# Interface variants of a nanobody designed against a Flavobacteriaceae cupin

The target is a cupin from Flavobacteriaceae.

Target sequence: MSQNSSNQLFFLADEMQWEIASTGVLRQLTGFDDRVMMVNVRFKEGAIGPMHKHTHTQLTYVAEGKFEVTIESDTCVLKKGDSFQVPSNSLHGVLCIEEGILIDVFSPMRADFIK

Starting nanobody sequence: EVQLVESGGGLVQPGGSLRLSCAASGFTFSKYAMSWVRQAPGKGLEWIGRIYSSGDTSYNPSLKSLVTISRDNSKNTLYLQMNSLRAEDTATYYCARLNLYRPDGLDIWGQGTTVTVSS

Computed backbone of the complex, before any changes:
């Protein structure tokens, strides 16, 4: 399990490792402090990010692939270059249509991902 | 009551084509991704593919050239078009609803329709 220190400034893709988050879903922490955290999430085609919620505000960028994203009652298909916002405590989930990578940014940090 | 009912199965000759239907009721069909799954005699379940609420599709790579999944939201109906059928495509075909709140994904299944490919 890779852990980023608070002193690390650069996060090189070739040097970081992926951790299993759920079936067909891998997670990789990058930079963070108490106020913000960035996480790369890789999905295999057909993988499911189940509906859930958290107090952290989330911004997500679609770095690769295609996803059907549901936020509360709204659903939209997003592809490379698109993004979405999850307000605090909003139900959200994703279905991976084409294998890809989501870049999640949380504020404040997801302390549960470190421990 | 949430229901899925498959139809269109039967006997077909090798090389033939068949279109299966899945009639949905008791839920807002247009809001759900839907899957087709089959089970050949004496075998386990084999995922065929999924169609998303958007109309986008994902397929089992081994079946991609043989099948096309479509939906008609105005008729609450899911379709599976199968072409160039072979004996190994003999199976019971099920439609199932994807539930994003469940980790395994599929919550409601139809009772299945049987396709027999035989000369």
């Amino acid at each position: 399990m890779s852990q980023n220190s608070s002193n690390q400034l650069f996060f090189l893709a070739d040097e970081m490792q992926w951790e299993i988050a759920s079936t067909g879903v891998l997670r990789q922490l990058t930079g963070f402090d108490d106020r913000v955290m960035m996480v790369n999430v890789r999905f295999k085609e057909g993988a499911i990010g189940p509906m859930h919620k958290h107090t952290h505000t989330q911004l997500t960028y679609v770095a690769e692939g295609k996803f059907e994203v549901t936020i509360e009652s709204d659903t939209c298909v997003l592809k490379k270059g698109d993004s979405f916002q999850v307000p605090s405590n909003s139900l959200h989930g994703v279905l991976c249509i084409e294998e890809g990578i989501l870049i999640d940014v949380f504020s404040p940090m997801r302390a549960d991902f470190i421990k | 009551e949430v229901q899925l009912v498959e139809s269109g199965g039967g006997l077909v000759q090798p090389g033939g084509s068949l279109r299966l239907s899945c009639a949905a009721s008791g839920f807002t069909f247009s809001k759900y991704a839907m899957s087709w799954v089959r089970q050949a005699p004496g075998k386990g379940l084999e995922w065929i593919g999924r169609i998303y609420s958007s109309g986008d599709t994902s397929y089992n790579p081994s079946l991609k050239s043989l099948v096309t999944i479509s939906r008609d939201n105005s008729k609450n109906t899911l379709y599976l078009q199968m072409n160039s059928l072979r004996a190994e495509d003999t199976a019971t075909y099920y439609c199932a609803r994807l539930n994003l709140y469940r980790p395994d994904g599929l919550d409601i299944w139809g009772q299945g329709t049987t396709v027999t490919v035989s000369s």

Binding was never measured; all structures and outcomes here are computed predictions.

## Position 56 and the CDR3 leucines

In the first trial, the binder carrying D56F (numbered sequentially along the chain) is predicted to bind about as well as the parent sequence, meaning the best design so far. Asp56, in CDR2, forms a salt bridge with target Lys66 and rests against target Ile97. Phenylalanine gives up the charge but lies across both residues and target Val77, so nonpolar contact may compensate for the lost ion pair. Asp56 is retained.

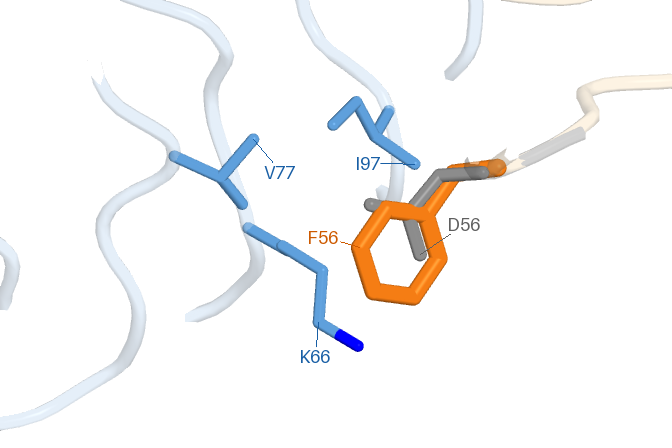
D56F beside target Lys66, Val77 and Ile97, with the old side chain in gray, the new in orange and target residues in blue. Each close-up shows one of several predicted models, with close polar atoms joined by dashes; the description keeps to bonds found in a majority of the models.

Against the parent sequence, D56S/L98F is predicted to leave a far poorer binder. Serine cannot keep the salt bridge to target Lys66, and phenylalanine adds bulk in CDR3 where Leu98 meets target Leu95. The variant cannot be placed reliably on the target, and neither replacement can be blamed alone.

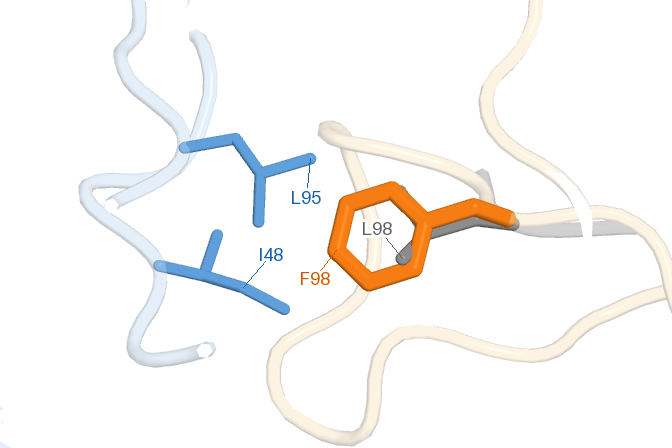
L98F with target Ile48 and Leu95.

The binder is next altered by L100V, and its predicted grip loosens. Leu100, in CDR3, makes a backbone-to-backbone hydrogen bond with target Met51 and nestles against target Met51, Gly93 and Leu95. The shorter valine may fail to span this surface, although its position is too uncertain to assign contacts.

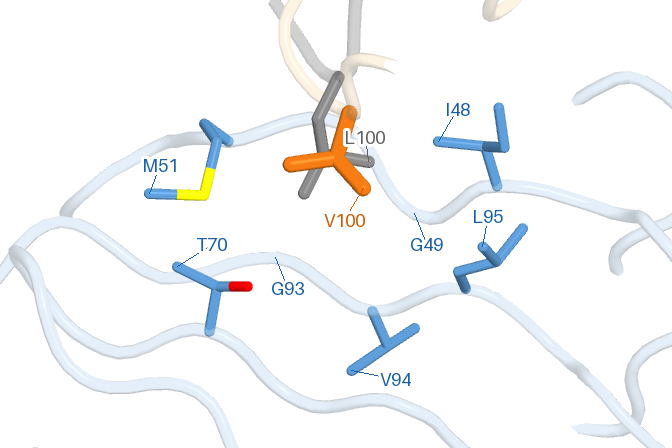
L100V among target Ile48, Met51, Gly93 and Leu95.

The binder carrying L100D is expected to fall far short of the parent sequence in binding. Again no dependable arrangement emerges, but a carboxylate would probably be costly to bury where leucine meets target Met51 and Leu95. The starting design remains the parent sequence.

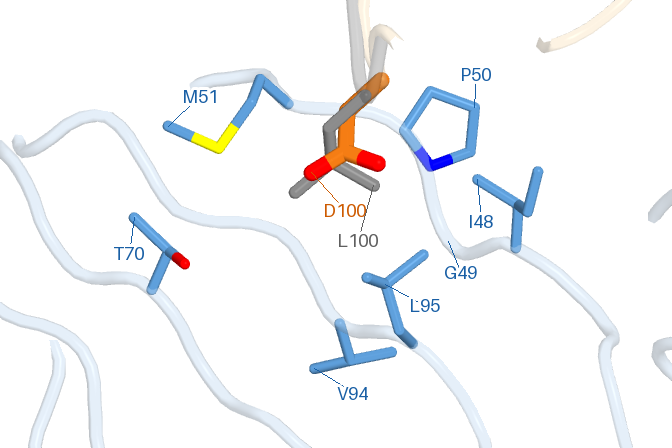
L100D laid onto the earlier design's pose, near target Ile48, Met51 and Leu95.

## CDR2 and CDR1 around target Glu68 and Leu95

Against the parent sequence, S53I/D56Y is predicted to give a far better binder. Ser53, in CDR2, hydrogen-bonds to target Glu68; Ile53 bonds to it through the backbone while its side chain presses against target Glu68 and Thr75. Tyr56 exchanges the salt bridge for contact across target Lys66, Val77 and Ile97. Binder Ser54 gains a hydrogen bond to Glu68 and binder Leu98 reaches target Ile48, while binder Ser58 releases target Glu45 and Ile97. This trial alone cannot apportion the gain, and both replacements are carried forward.

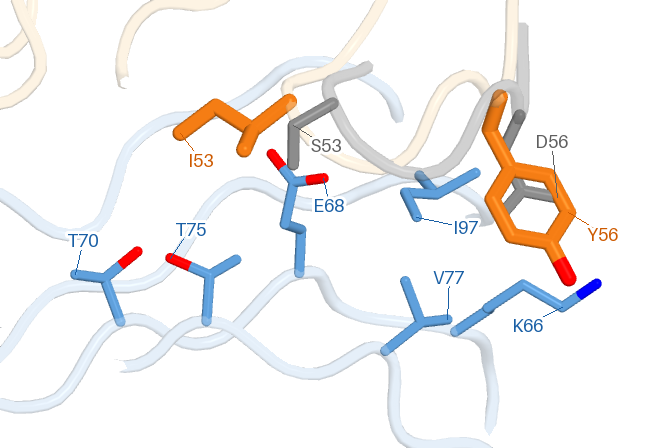
S53I/D56Y with target Lys66, Glu68, Thr75, Val77 and Ile97.

When the binder is altered by I53A, its modelled hold on the target weakens. The backbone bond to target Glu68 survives, but the side-chain packing against Glu68 and target Thr75 disappears. New contacts from binder Tyr52 to target Cys96 and binder Ser58 to target Glu45 apparently do not compensate, and Ile53 stays.

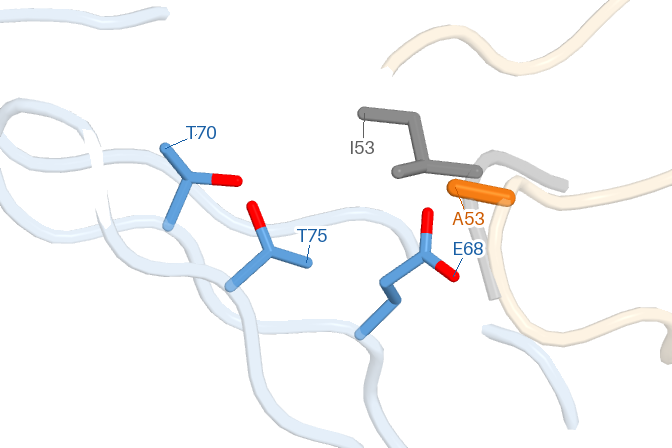
I53A with target Glu68, Thr70 and Thr75.

The binder carrying A33P is predicted to outperform the parent sequence in binding. Ala33, in CDR1, only grazes target Leu95, whereas the proline ring sits against it. Binder Tyr101 also gains target Leu91, while binder Leu100 loses its packing against target Met51. Fuller coverage of Leu95 and a stiffer backbone are both plausible causes. Pro33 joins the parent sequence.

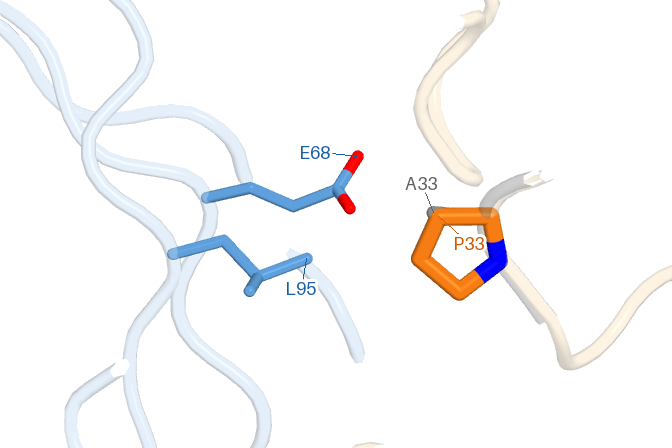
A33P with target Glu68 and Leu95.

Against this parent sequence, I53A/S54A is predicted to yield a poorer binder. Both backbones still bond to target Glu68, but the isoleucine's packing and the serine's side-chain hydrogen bond are gone. The decline resembles that seen with I53A alone, so it need not implicate Ser54.

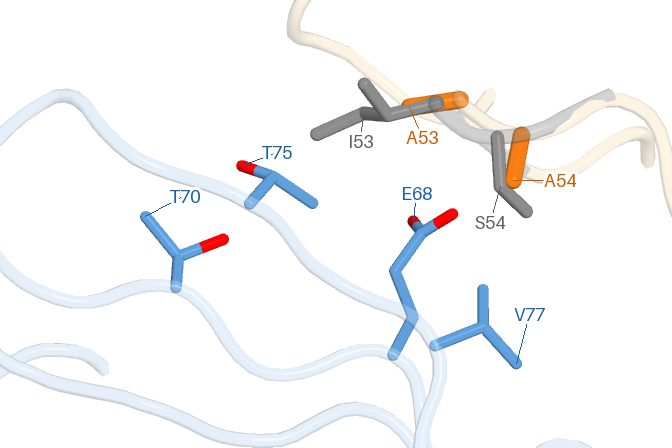
I53A/S54A with target Glu68, Thr70, Thr75 and Val77.

Altering the binder by I53T loosens its computed grip. Threonine is branched like isoleucine and adds a side-chain hydrogen bond to target Glu68, but it loses the packing against Glu68 and target Thr75. The polar bond appears to be worth less than the nonpolar surface it displaces.

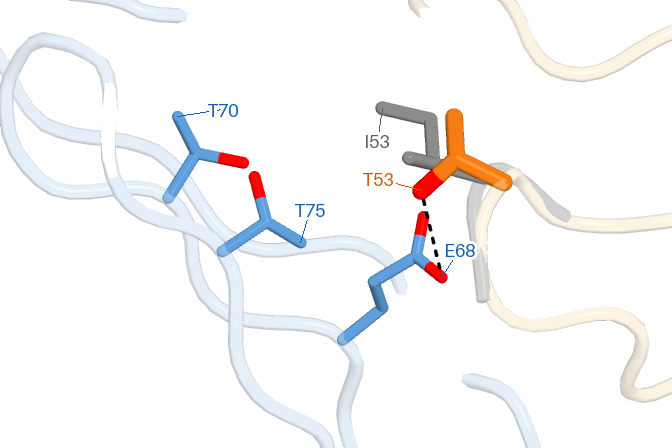
I53T with target Glu68, Thr70 and Thr75.

## Position 98 and the CDR2 side chains

The binder carrying L98N is predicted to bind less well than the parent sequence. Leu98 touches target Ile48 and Leu95, whereas asparagine finds no lasting partner, and binder Tyr101 loses target Leu91. A polar amide is probably ill suited to these aliphatic neighbours. Leu98 is kept.

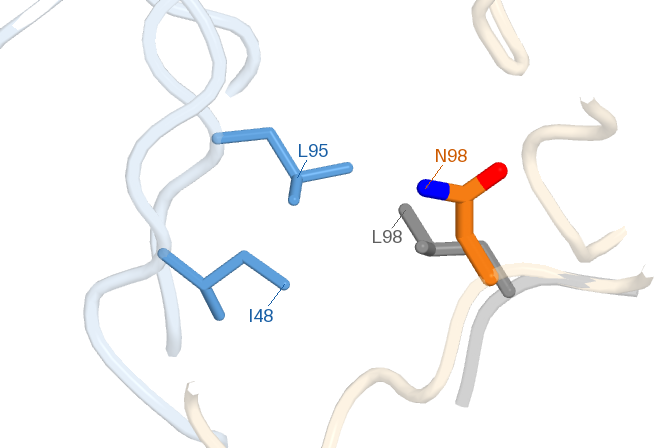
L98N with target Ile48 and Leu95.

Against the parent sequence, I53K is expected to produce a far poorer binder. Lysine keeps the backbone bond and packing at target Glu68 and hydrogen-bonds to target Thr70, but leaves target Thr75. Binder Lys31 also loses its bond to the backbone of target Ser73, and binder Tyr101 parts from target Leu91. Even beside a glutamate, a flexible cation seems a poor substitute for compact hydrocarbon.

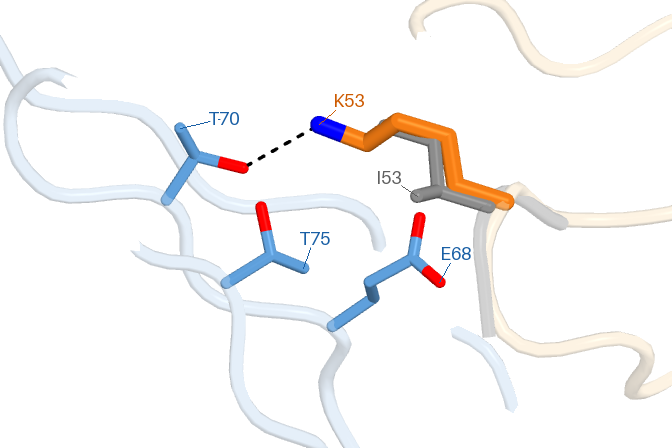
I53K with target Glu68, Thr70 and Thr75.

The binder is altered by I53S, and its predicted grip slackens greatly. Restoring the starting serine gives a side-chain hydrogen bond to target Glu68 but removes the packing there and at target Thr75; binder Arg50 also stops resting against target Gly46. Because Tyr56 is still present, this trial points to Ile53 as a major source of the gain from S53I/D56Y.

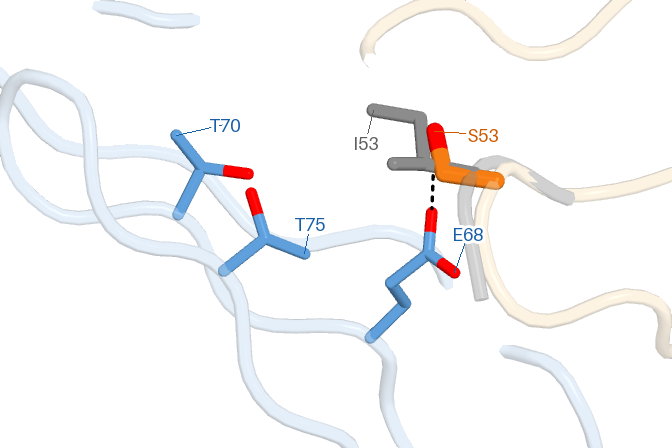
I53S with target Glu68, Thr70 and Thr75.

The binder carrying Y56E roughly matches the parent sequence in predicted binding. Glutamate restores the salt bridge to target Lys66 and still touches target Ile97, but gives up target Val77. As with D56F, an acid and an aromatic ring appear to be comparable ways of meeting this partly charged, partly nonpolar patch. Tyr56 remains.

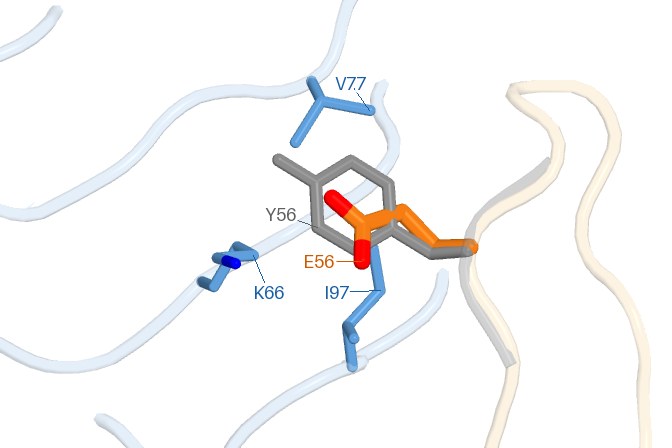
Y56E with target Lys66, Val77 and Ile97.

Against the parent sequence, I53A/S54G is predicted to leave a much poorer binder. The backbone bonds to target Glu68 persist, while the side-chain contacts with Glu68 and target Thr75 vanish. I53A/S54A loses the same contacts at a smaller cost, so the extra penalty may reflect glycine's flexibility.

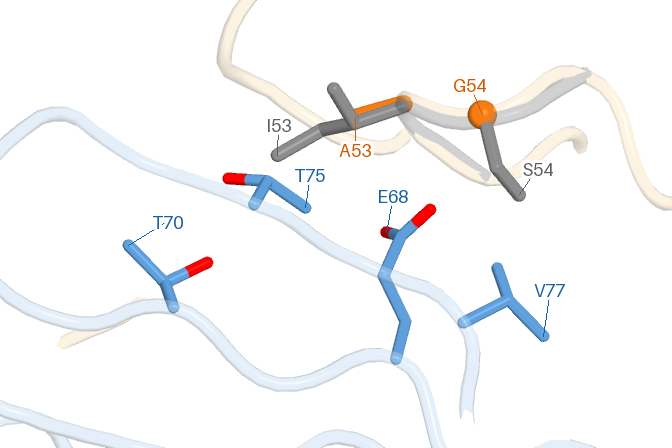
I53A/S54G with target Glu68, Thr70, Thr75 and Val77.

With the replacement S54N, the binder's modelled hold weakens sharply. Asparagine keeps the backbone bond to target Glu68 but trades serine's side-chain bond for contact with target Val77. In CDR3, binder Pro103 loses target Pro50, which suggests that the larger residue shifts how the binder sits.

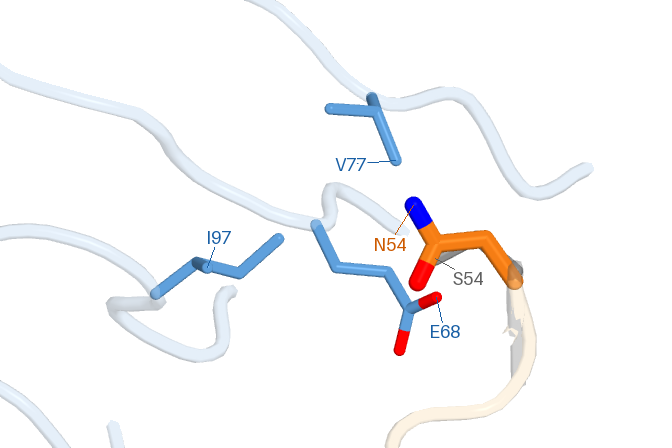
S54N with target Glu68, Val77 and Ile97.

The binder carrying S54A is expected to bind about as well as the parent sequence. Alanine likewise retains only the backbone bond to target Glu68, and binder Tyr52 gains packing against target Cys96. The hydroxyl thus seems dispensable, making bulk the likelier problem with asparagine. Ser54 is retained.

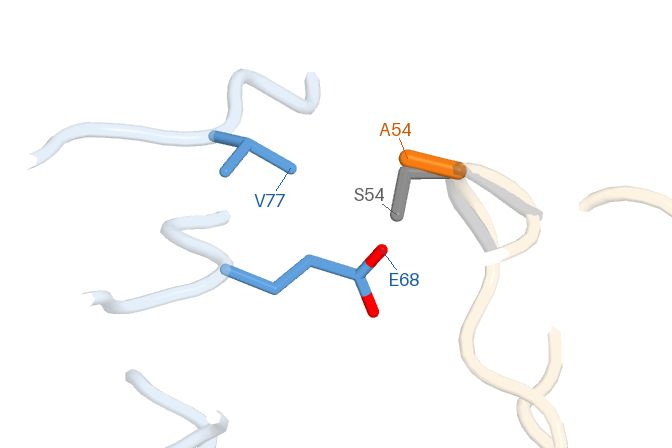
S54A with target Glu68 and Val77.

Against the parent sequence, I53R is predicted to make a far poorer binder. Arginine keeps the contacts with target Glu68, adds a salt bridge to it and hydrogen-bonds to target Thr70. Like lysine, however, it abandons target Thr75 and costs binder Lys31 its bond to target Ser73. Charge pairing apparently cannot replace the fit of Ile53, which stays.

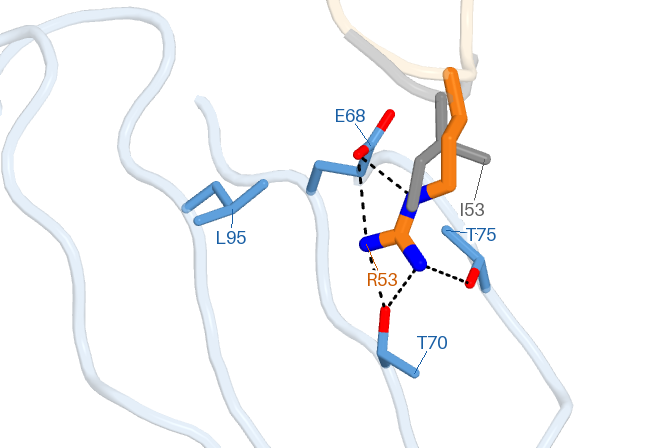
I53R with target Glu68, Thr70, Thr75 and Leu95.

## CDR3 along target Met51 and Ile48

The binder is altered by Y101L, which loosens its predicted grip. Tyr101 spans target Met51 and Leu91, whereas leucine reaches only Met51. Binder Lys31, Leu98 and Pro103 lose target Ser73, Ile48 and Pro50, respectively, although binder Tyr52, Tyr56 and Leu100 gain contacts. The broad ring may help seat the whole loop, and it is kept.

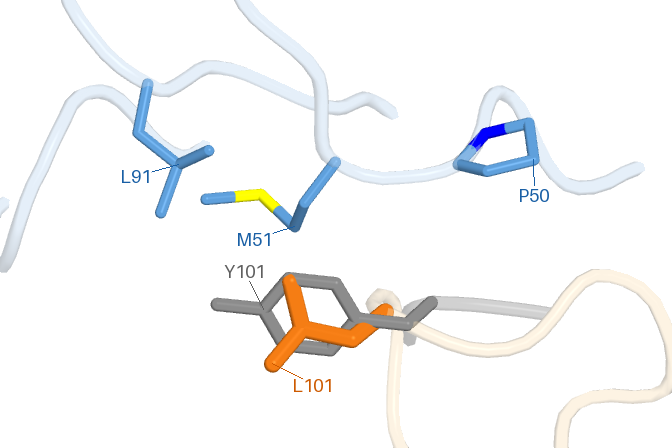
Y101L with target Pro50, Met51 and Leu91.

The binder carrying L98I is predicted to surpass the parent sequence in binding. Leucine lies against target Ile48 and Leu95, yet isoleucine merely brushes Ile48. Binder Tyr52 gains packing against target Cys96 and binder Ser58 bonds to target Glu45, while binder Arg50 loses its bond to the backbone of target Gly46. The same gains occur in poorer variants, so the contacts do not explain the improvement. Ile98 is carried forward.

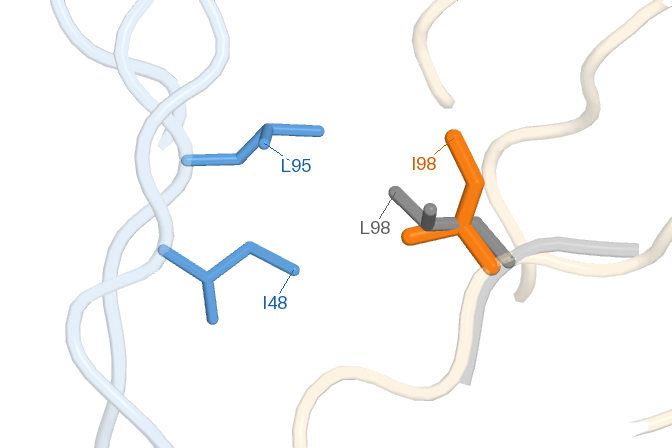
L98I with target Ile48 and Leu95.

## The interface as a whole

The best design in the series carries A33P/S53I/D56Y/L98I. It is predicted to bind far better than the starting nanobody, and its interface is modelled with confidence.

Final sequence: EVQLVESGGGLVQPGGSLRLSCAASGFTFSKYPMSWVRQAPGKGLEWIGRIYISGYTSYNPSLKSLVTISRDNSKNTLYLQMNSLRAEDTATYYCARINLYRPDGLDIWGQGTTVTVSS

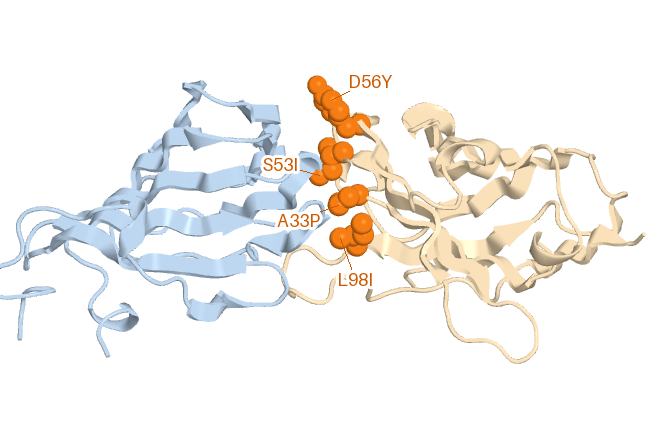
The final complex, with the target in pale blue, the binder in pale orange and side chains that differ from the start as orange spheres.

The predictions favor a binder whose CDR2 covers the target strands around Glu68. The clearest preference is for isoleucine at binder position 53, lying against target Glu68 and Thr75; alanine and threonine do worse, and serine, lysine and arginine far worse. Position 54 is best kept small, as serine or alanine, avoiding asparagine and probably glycine. Position 56 accepts either an aromatic or an acidic residue. Binder Tyr52 contacts target Glu68, Leu95, Cys96 and Ile97, and binder Lys31 and Ser58 add hydrogen bonds, but no trial varies these three.

In CDR1 and CDR3, the predictions favor proline at 33 against target Leu95, leucine at 100 rather than valine or especially aspartate, and tyrosine rather than leucine at 101, spanning target Met51 and Leu91. Position 98 suits an aliphatic residue, preferably isoleucine; asparagine is disfavored, and phenylalanine is suspect but was not tested alone. At positions 53, 98 and 100, the change to avoid is exchanging a well-fitted nonpolar side chain for a polar or charged one, even where it offers a new hydrogen bond or salt bridge.